# Shaping a minibinder against pyridoxamine 5'-phosphate oxidase

The target, pyridoxamine 5'-phosphate oxidase from Salibacterium: MPNHVEACLTEELLTLLRQERYVTLSTIDHETNAPSVSAISWLYAMDSKTVRFCVESRSAILDNLKQNNQIVITFIGSGSTYAISGRGTIISEEVEDMPIKLGLIECHVEEVKDIMFYGAKIVNDPQFEKTYDAEAALKLDNQVMDAMKKESHE

The starting binder, 82 residues long: MKTAEEILRRIRRLLADFSSDHVDPDDDDSMNFQLKLIGLAVSPGDVDEKLRRARKAAEGDPERLALFLRIARLIREVRAAQ

In silico complex, binder last:
């Protein structure tokens, strides 16, 4: 329903965000104060108020969040387009024991909005595929997902 | 005492350090090379074929070849430790 707003993820959206999914992440550029948008897929909903994601440690996203912790995550699913607004906390600037340097961020959800324009619905979810070894991609994705699911990152 | 997991952890650290210093995320070729090496570190299946492909991708680039040779040595140590 366009313009429908919730304070947290519904059960349906929570289920969608518990598997790897193409999303976009918006932050405020720490140098220009302009919107900054990146596509990511390493994202996991811990619960209805908490979403975790990983970005490469060299990403400007870490610097953006240090200056302004506002986040918008947008994704397509369940016949519509949704925006999650919230605030990010950097849990780790380098997740332990990964073959790439990843920052781990936890987004505290403040608002979930159906942003679909009136008179339309999404009829196909976006699909993407890895352009490298599929077995390596799956294994790496699973390691990143496992790291996001951990309750504690001392 | 080196276990397979301890050696794999060393491989992951080596790849992580190389990624931050040497991989251009806007260059598909350098990303694809890095991901071939990650496949060796995270997936035990068909190691010989993965080694052949990674070596071919490293030829003609001294930094890639140096990294490949270090990873290949550690992979042999993993196989010996299992």
């Amino acid at each position: 329903m366009p313009n429908h707003v919730e304070a947290c993820l519904t059960e349906e959206l929570l289920t969608l965000l518990r598997q790897e999914r193409y999303v976009t992440l918006s932050t405020i550029d720490h140098e220009t104060n302009a919107p900054s948008v990146s596509a990511i897929s390493w994202l996991y909903a811990m619960d209805s108020k908490t979403v975790r994601f990983c970005v490469e440690s060299r990403s400007a996203i870490l610097d953006n969040l240090k200056q302004n912790n506002q986040i918008v995550i947008t994704f397509i699913g369940s016949g519509s387009t949704y925006a999650i607004s919230g605030r990010g906390t950097i849990i780790s600037e380098e997740v332990e024991d990964m073959p790439i340097k990843l920052g781990l961020i936890e987004c505290h959800v403040e608002e979930v909005k159906d942003i679909m324009f009136y008179g339309a619905k999404i009829v196909n979810d976006p699909q993407f595929e890895k352009t490298y070894d599929a077995e390596a991609a799956l294994k790496l994705d699973n390691q990143v997902m496992d790291a996001m699911k951990k309750e504690s990152h001392e | 005492m080196k276990t397979a997991e301890e050696i794999l952890r060393r491989i992951r650290r080596l790849l992580a350090d190389f990624s931050s210093d040497h991989v251009d995320p806007d260059d598909d070729d350098s990303m694809n090379f890095q991901l071939k090496l990650i496949g060796l570190a995270v997936s035990p299946g068909d190691v010989d074929e993965k080694l052949r492909r990674a070596r071919k991708a490293a030829e003609g680039d001294p930094e890639r070849l140096a990294l490949f040779l270090r990873i290949a040595r550690l992979i042999r140590e993993v196989r010996a430790a299992q």

The target's site combines a helix (Glu135, Ala136, Ala137, Lys139, Leu140, Gln143) with loop residues: Arg58, Glu94, the stretch from Asp97 to Lys101, Tyr132 and Asp133. All structures and binding effects here are computed predictions, not measurements.

Each trial changes the running best, initially the starting binder, which has no reliably modeled position on the target.

## The binder's three helices

Trial 1. True or false: K50D, in helix 3, weakens predicted binding.

Result: False, predicted binding strengthens, and K50D is carried forward. The binder now settles on the target, although Asp50 makes no consistent contact. Swapping a positive charge for a negative one may help indirectly, but the contacts do not show how.

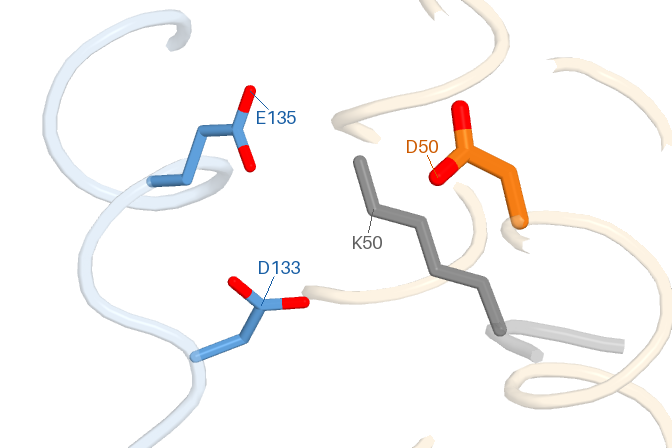
K50D near the target's Asp133 and Glu135, with the old side chain gray, the new one orange and target residues blue. In every panel, a dashed line is a polar contact in that particular model; the description keeps to bonds found in a majority of the models.

Trial 2. Does the variant with R9N in helix 1 and D28S and I38L in helix 2 lose predicted affinity?

Result: Yes, a great deal, and it is dropped. In the running best, Arg9 forms a salt bridge with the target's Asp97, Asp28 hydrogen-bonds to its Tyr132, and Ile38 rests against its Pro99 and Leu140. The variant cannot be placed reliably. Shortening two polar side chains and reshaping a hydrophobic one could each contribute.

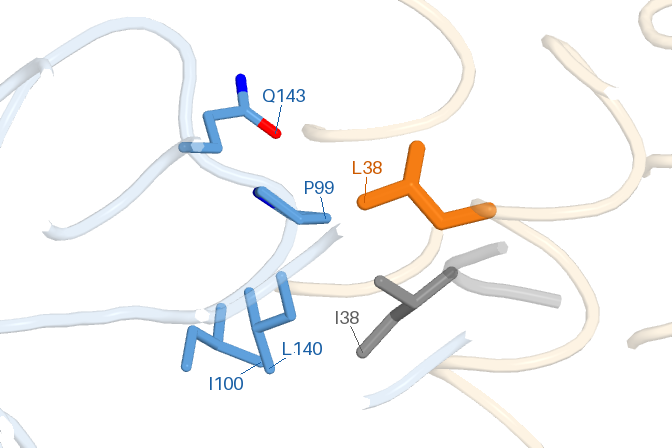
I38L overlaid on the earlier pose, with the target's Pro99, Ile100, Leu140 and Gln143.

Trial 3. Are K36V and V42L in helix 2, with R53K in helix 3, a predicted downgrade?

Result: No, an upgrade, and all three stay. Position 36 trades a salt bridge with the target's Asp133 for packing against it, while Lys53 forms a bridge there that Arg53 did not. Leu42 keeps valine's contacts with the target's Lys139 and Gln143 and also reaches Pro99 and Leu140. The longer hydrophobic side chain plausibly fills more space, though no change can be credited alone.

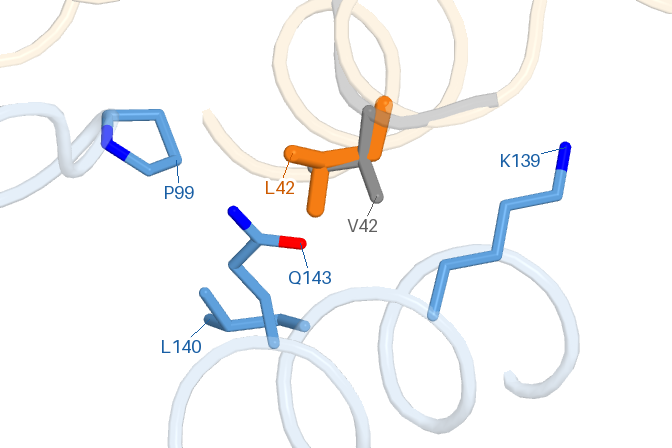
V42L beside the target's Pro99, Lys139, Leu140 and Gln143.

Trial 4. True or false: L15K, in helix 1, makes a weaker binder in the model.

Result: True, far weaker, so Leu15 stays. Leucine lies against the target's Pro99, whereas with lysine no dependable pose emerges. Proline's nonpolar ring offers nothing to offset a charge, which probably explains the loss.

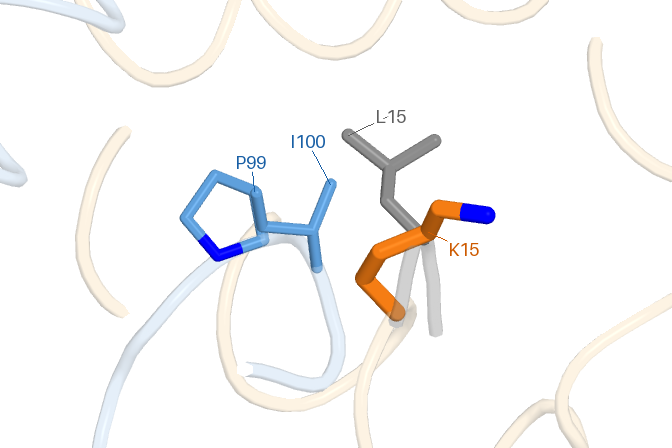
L15K overlaid on the earlier pose, with the target's Pro99 and Ile100.

Trial 5. Do R9M and L15F in helix 1, with L35D in helix 2, cost predicted affinity?

Result: Yes, heavily, and the running best stands. Previously, Arg9 pairs with the target's Asp97, Leu15 meets its Pro99, and Leu35 covers its Tyr132, Asp133, Ala136 and Ala137. The variant's placement is uncertain. An aspartate on that largely nonpolar patch, beside another acid, is a likely problem, but the lost arginine or bulkier phenylalanine could matter too.

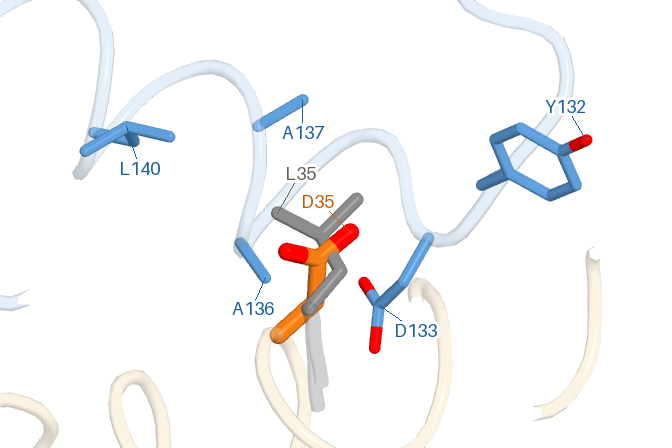
L35D overlaid on the earlier pose, with the target's Tyr132, Asp133, Ala136, Ala137 and Leu140.

## Around the target's Tyr132 and Arg58

Trial 6. Should V36L, in helix 2, be considered a predicted downgrade?

Result: No, it is an upgrade and becomes the running best. Both side chains touch the target's Asp133, but their neighbors shift. The binder's Asn32 gains packing with the target's Tyr132, and Leu35 with its Leu140, while binder Ser43 now hydrogen-bonds to target Lys139 through its side chain instead of its backbone. Leucine, which suits helices better than valine, may seat helix 2 more snugly.

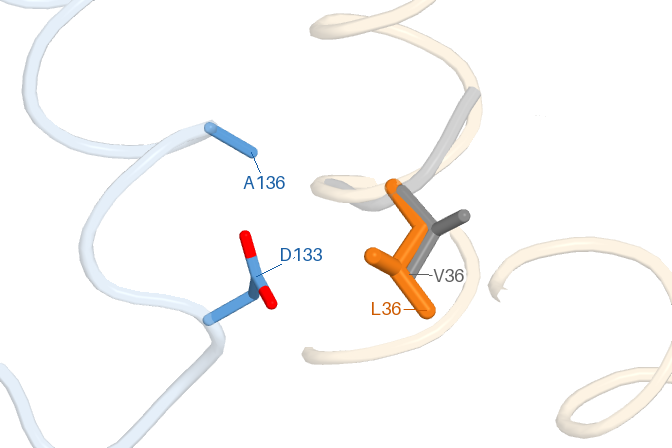
V36L beside the target's Asp133 and Ala136.

Trial 7. True or false: L35V, in helix 2, weakens modeled binding.

Result: True, it weakens, so Leu35 remains. Valine keeps the target's Tyr132 and Ala136 but misses its Ala137 and Leu140. The binder's Asp28 also loses its hydrogen bond and packing with Tyr132, suggesting that leucine's shape helps position its neighbors.

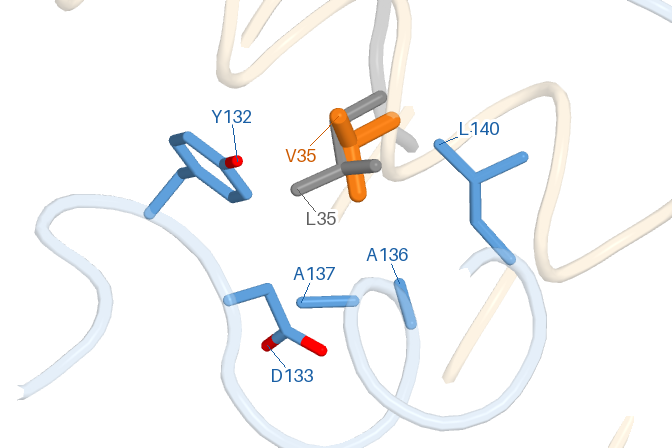
L35V among the target's Tyr132, Ala136, Ala137 and Leu140.

Trial 8. Does S20W, in helix 1, lower predicted affinity?

Result: Yes, sharply, and it is discarded. Tryptophan keeps the backbone hydrogen bond to the target's Arg58 and lies against both Arg58 and Lys101, but cannot reproduce serine's hydrogen bond to Lys101. Farther away, the binder's Leu35 loses the target's Ala136. The large ring may push the binder out of register.

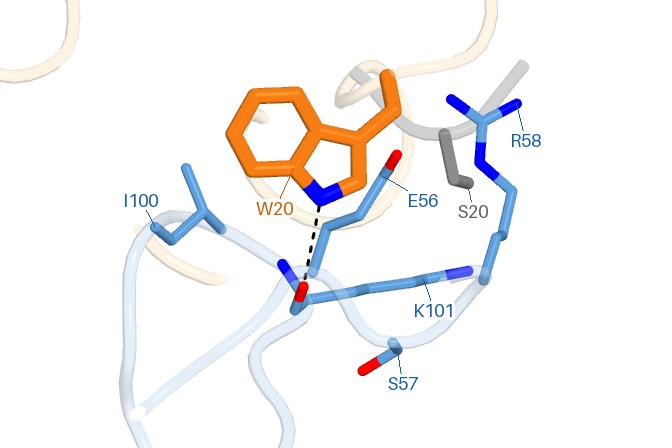
S20W near the target's Arg58, Ile100 and Lys101.

Trial 9. Is N32Y, in helix 2, a downgrade in the model?

Result: Yes, a large one, so Asn32 stays. Asparagine rests on the target's Tyr132 and hydrogen-bonds to the backbone of its Asp133, while tyrosine only leans on Asp133. The binder's Leu35 also loses target Ala137, and its Asp50 loses a salt bridge with target Lys139. A compact polar group seems to fit here better than a ring.

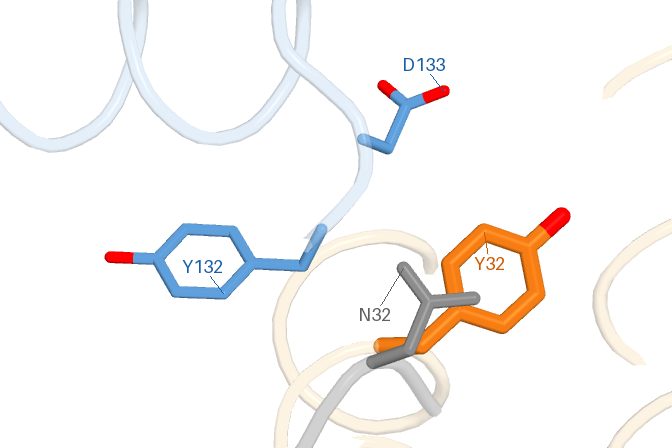
N32Y beside the target's Tyr132 and Asp133.

Trial 10. True or false: L35M, in helix 2, is expected to weaken binding.

Result: True, and leucine is retained. Methionine reaches the target's Tyr132, Ala136 and Leu140 but not Ala137. The binder's Asp28 loses its hold on Tyr132, and its Asn32 stops packing there. Hydrophobic character alone is apparently not enough at position 35.

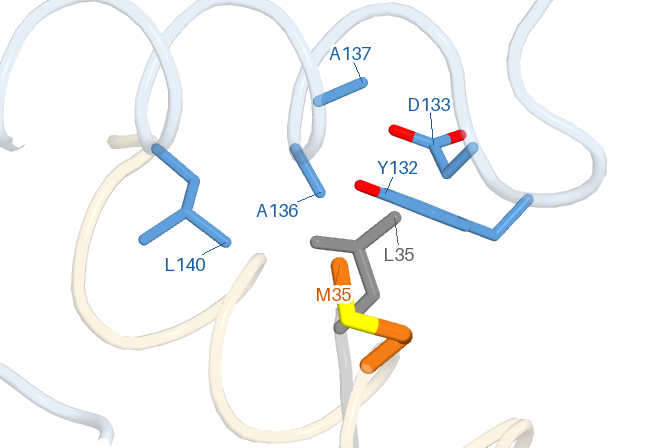
L35M among the target's Tyr132, Ala136, Ala137 and Leu140.

Trial 11. Does the N32F variant lose predicted affinity?

Result: Yes, a lot, and it is set aside. The model can no longer place the binder with confidence. Phenylalanine cannot make asparagine's hydrogen bond to the target's Asp133 backbone and, like tyrosine, is probably too bulky beside its Tyr132.

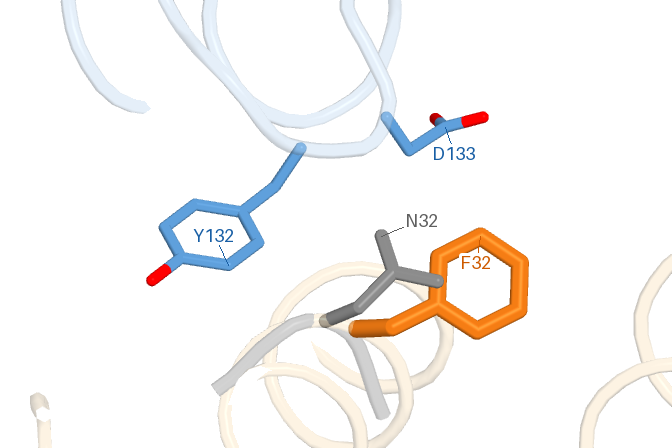
N32F beside the target's Tyr132 and Asp133.

## The target's Pro99 loop and the adjoining helix

Trial 12. Are E5K, R13K and A16P, all in helix 1, a predicted step down?

Result: Yes, a steep one, and none is kept. Glu5 has no regular partner, but Arg13 forms a salt bridge with the target's Glu94. Ala16 nestles against its Pro99 and Ile100, with a backbone-to-backbone hydrogen bond to Pro99. The variant has no trustworthy pose. Proline lacks a backbone NH and distorts helices, making A16P the leading suspect, though it is not tested alone.

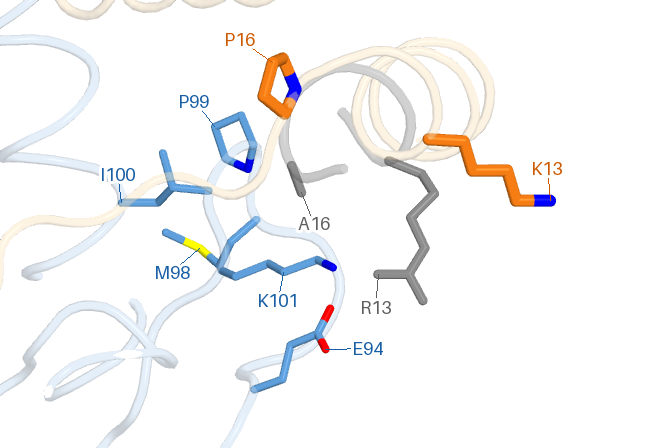
A16P and R13K overlaid on the earlier pose, with the target's Glu94, Pro99, Ile100 and Lys101.

Trial 13. True or false: R12E, in helix 1, weakens computed binding.

Result: True, greatly, so Arg12 stays. Arginine forms a salt bridge with the target's Asp97, hydrogen-bonds to that residue's backbone, and lies along it and Pro99. With glutamate the pose becomes unreliable, probably because repulsion replaces attraction.

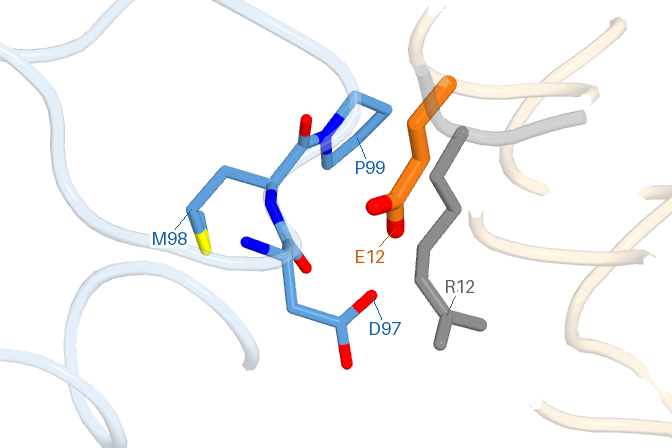
R12E overlaid on the earlier pose, with the target's Asp97, Met98 and Pro99.

Trial 14. Does D21Q in helix 1, with L36K and G39E in helix 2, reduce predicted affinity?

Result: Yes, severely, and the variant is dropped. Beforehand, Asp21 has no lasting contact, Leu36 touches the target's Asp133, and Gly39 grazes its Ala136 and Lys139. Afterward, no convincing complex forms. Glutamate may not fit where glycine lets the helices approach, but the three effects cannot be separated.

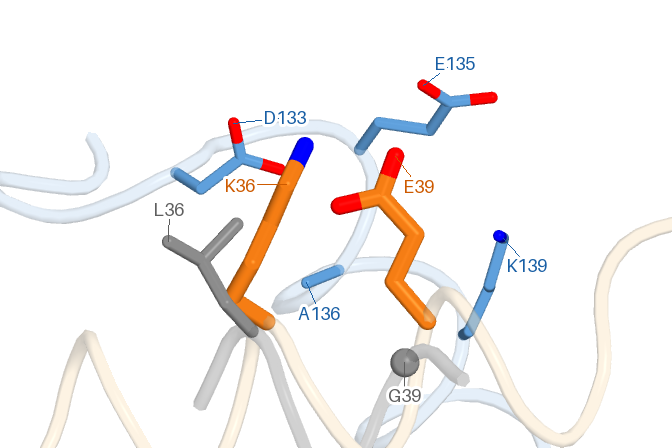
G39E and L36K overlaid on the earlier pose, with the target's Asp133, Glu135, Ala136 and Lys139.

Trial 15. Should P44K, in the loop after helix 2, count as a predicted downgrade?

Result: No, an upgrade, and it is carried forward. Neither proline nor lysine consistently touches the target, so the contacts leave this gain unexplained.

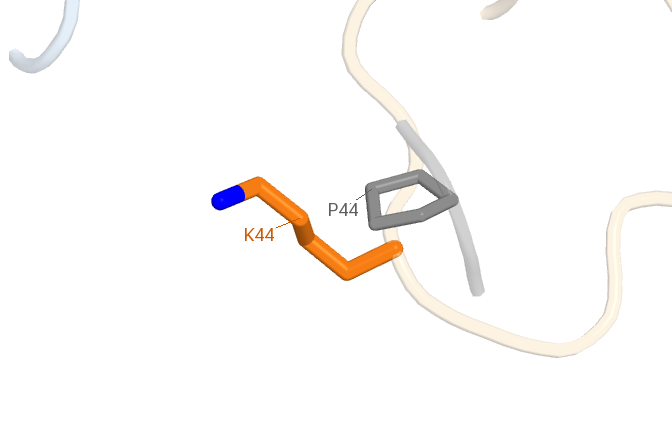
P44K, with no target residue close enough to be drawn.

Trial 16. True or false: L35V weakens predicted binding now that the binder carries Lys44.

Result: True, and Leu35 stays. Here leucine contacts the target's Tyr132, Asp133, Ala136 and Ala137, and valine keeps all but Asp133. The binder's Asp28 again lets go of Tyr132. That loss accompanies each valine or methionine substitution, so it may matter more than which direct contact disappears.

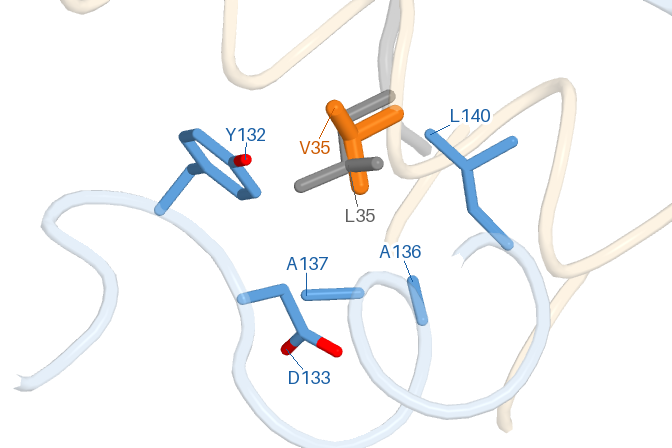
L35V among the target's Tyr132, Asp133, Ala136 and Ala137.

Trial 17. Does combining M1G at the N-terminus, Q34F in helix 2 and E49G in helix 3 cost predicted affinity?

Result: No, predicted affinity rises, and all three are kept. Gln34 only brushes the target's Ile100, whereas Phe34 sits against it. Positions 1 and 49 have no stable target contact before or after. The new hydrophobic pairing is the likeliest explanation, though no variant isolates it.

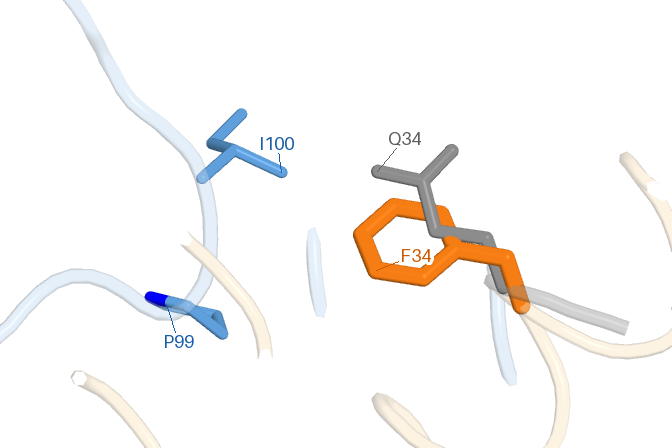
Q34F beside the target's Pro99 and Ile100.

Trial 18. Is S19G, in helix 1, a predicted downgrade from the running best?

Result: No, an upgrade, and it joins the running best. Serine skims the target's Ile100, while glycine skims its Arg58. The binder's Ser20 even loses its hydrogen bond to target Lys101, so that bond appears dispensable. These contacts do not account for the gain.

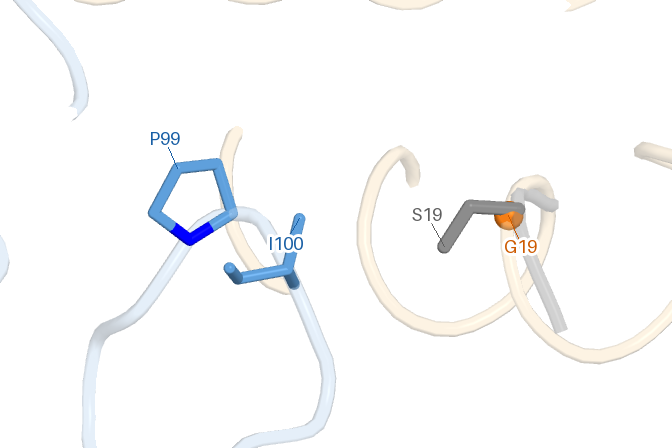
S19G near the target's Pro99 and Ile100.

Trial 19. True or false: R12Q in helix 1, with N32L and L42W in helix 2, weakens modeled binding.

Result: True, by a wide margin, and the running best stands. In it, Arg12 engages the target's Asp97 and Pro99, Asn32 its Tyr132 and Asp133, and Leu42 its Lys139 and Gln143. The variant finds no secure placement. Lost charge, a lost hydrogen bond and added bulk could each be responsible.

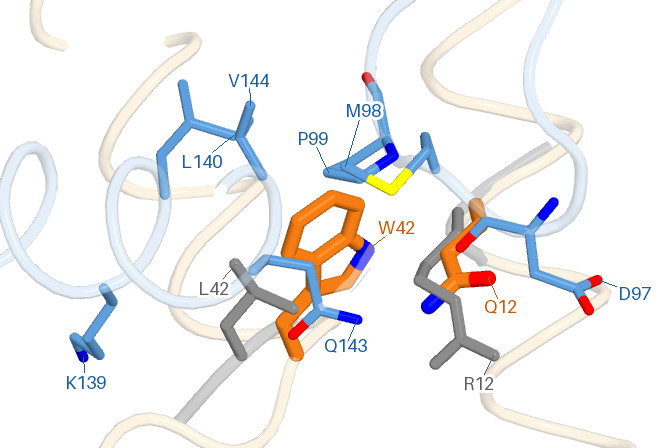
L42W and R12Q overlaid on the earlier pose, with the target's Asp97, Pro99, Lys139, Leu140 and Gln143.

## The whole interface

The best design comes from trial 18: GKTAEEILRRIRRLLADFGSDHVDPDDDDSMNFFLLLIGLALSKGDVDGDLRKARKAAEGDPERLALFLRIARLIREVRAAQ

It carries M1G, S19G, Q34F, K36L, V42L, P44K, E49G, K50D and R53K. Its interface is confidently modeled, and its predicted binding is far better than the starting binder's.

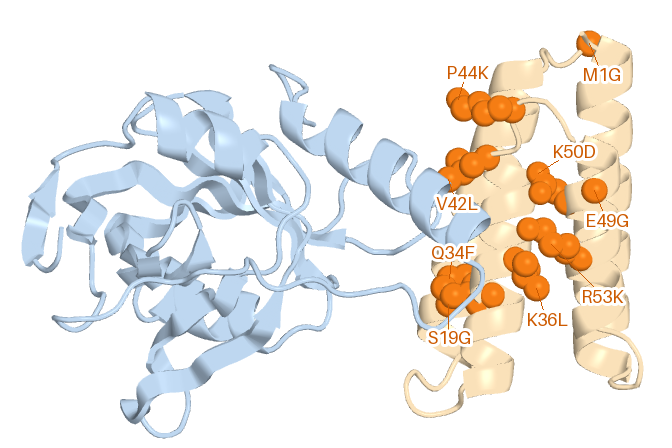
The final complex, with the target pale blue, the binder pale orange and side chains that differ from the start as orange spheres.

What does this target want from a binder? Along helix 1, the predictions favor positive charge facing the acidic loop: Arg9 and especially Arg12 at the target's Asp97, and Arg13 at its Glu94. The binder's Asp17 pairs with target Lys101. The target's Pro99 and Ile100 take nonpolar partners, supplied by Leu15, Ala16, Phe34 and Ile38, and small residues suit binder positions 19 and 20.

On helix 2, the predictions favor leucine at 35, flanked by polar Asp28 and Asn32 to hold the target's Tyr132 and Asp133 backbone. Leu36, Gly39 and Leu42 continue that face along the target. From helix 3, Asp50 pairs with the target's Lys139, and Lys53 with its Asp133 and Glu135.

The predictions argue against an acid at binder position 12, lysine at 15, aromatic rings at 20 or 32, and valine or methionine at 35. Proline at 16 and acids at 35 or 39 also look risky, though they are tried only alongside other changes.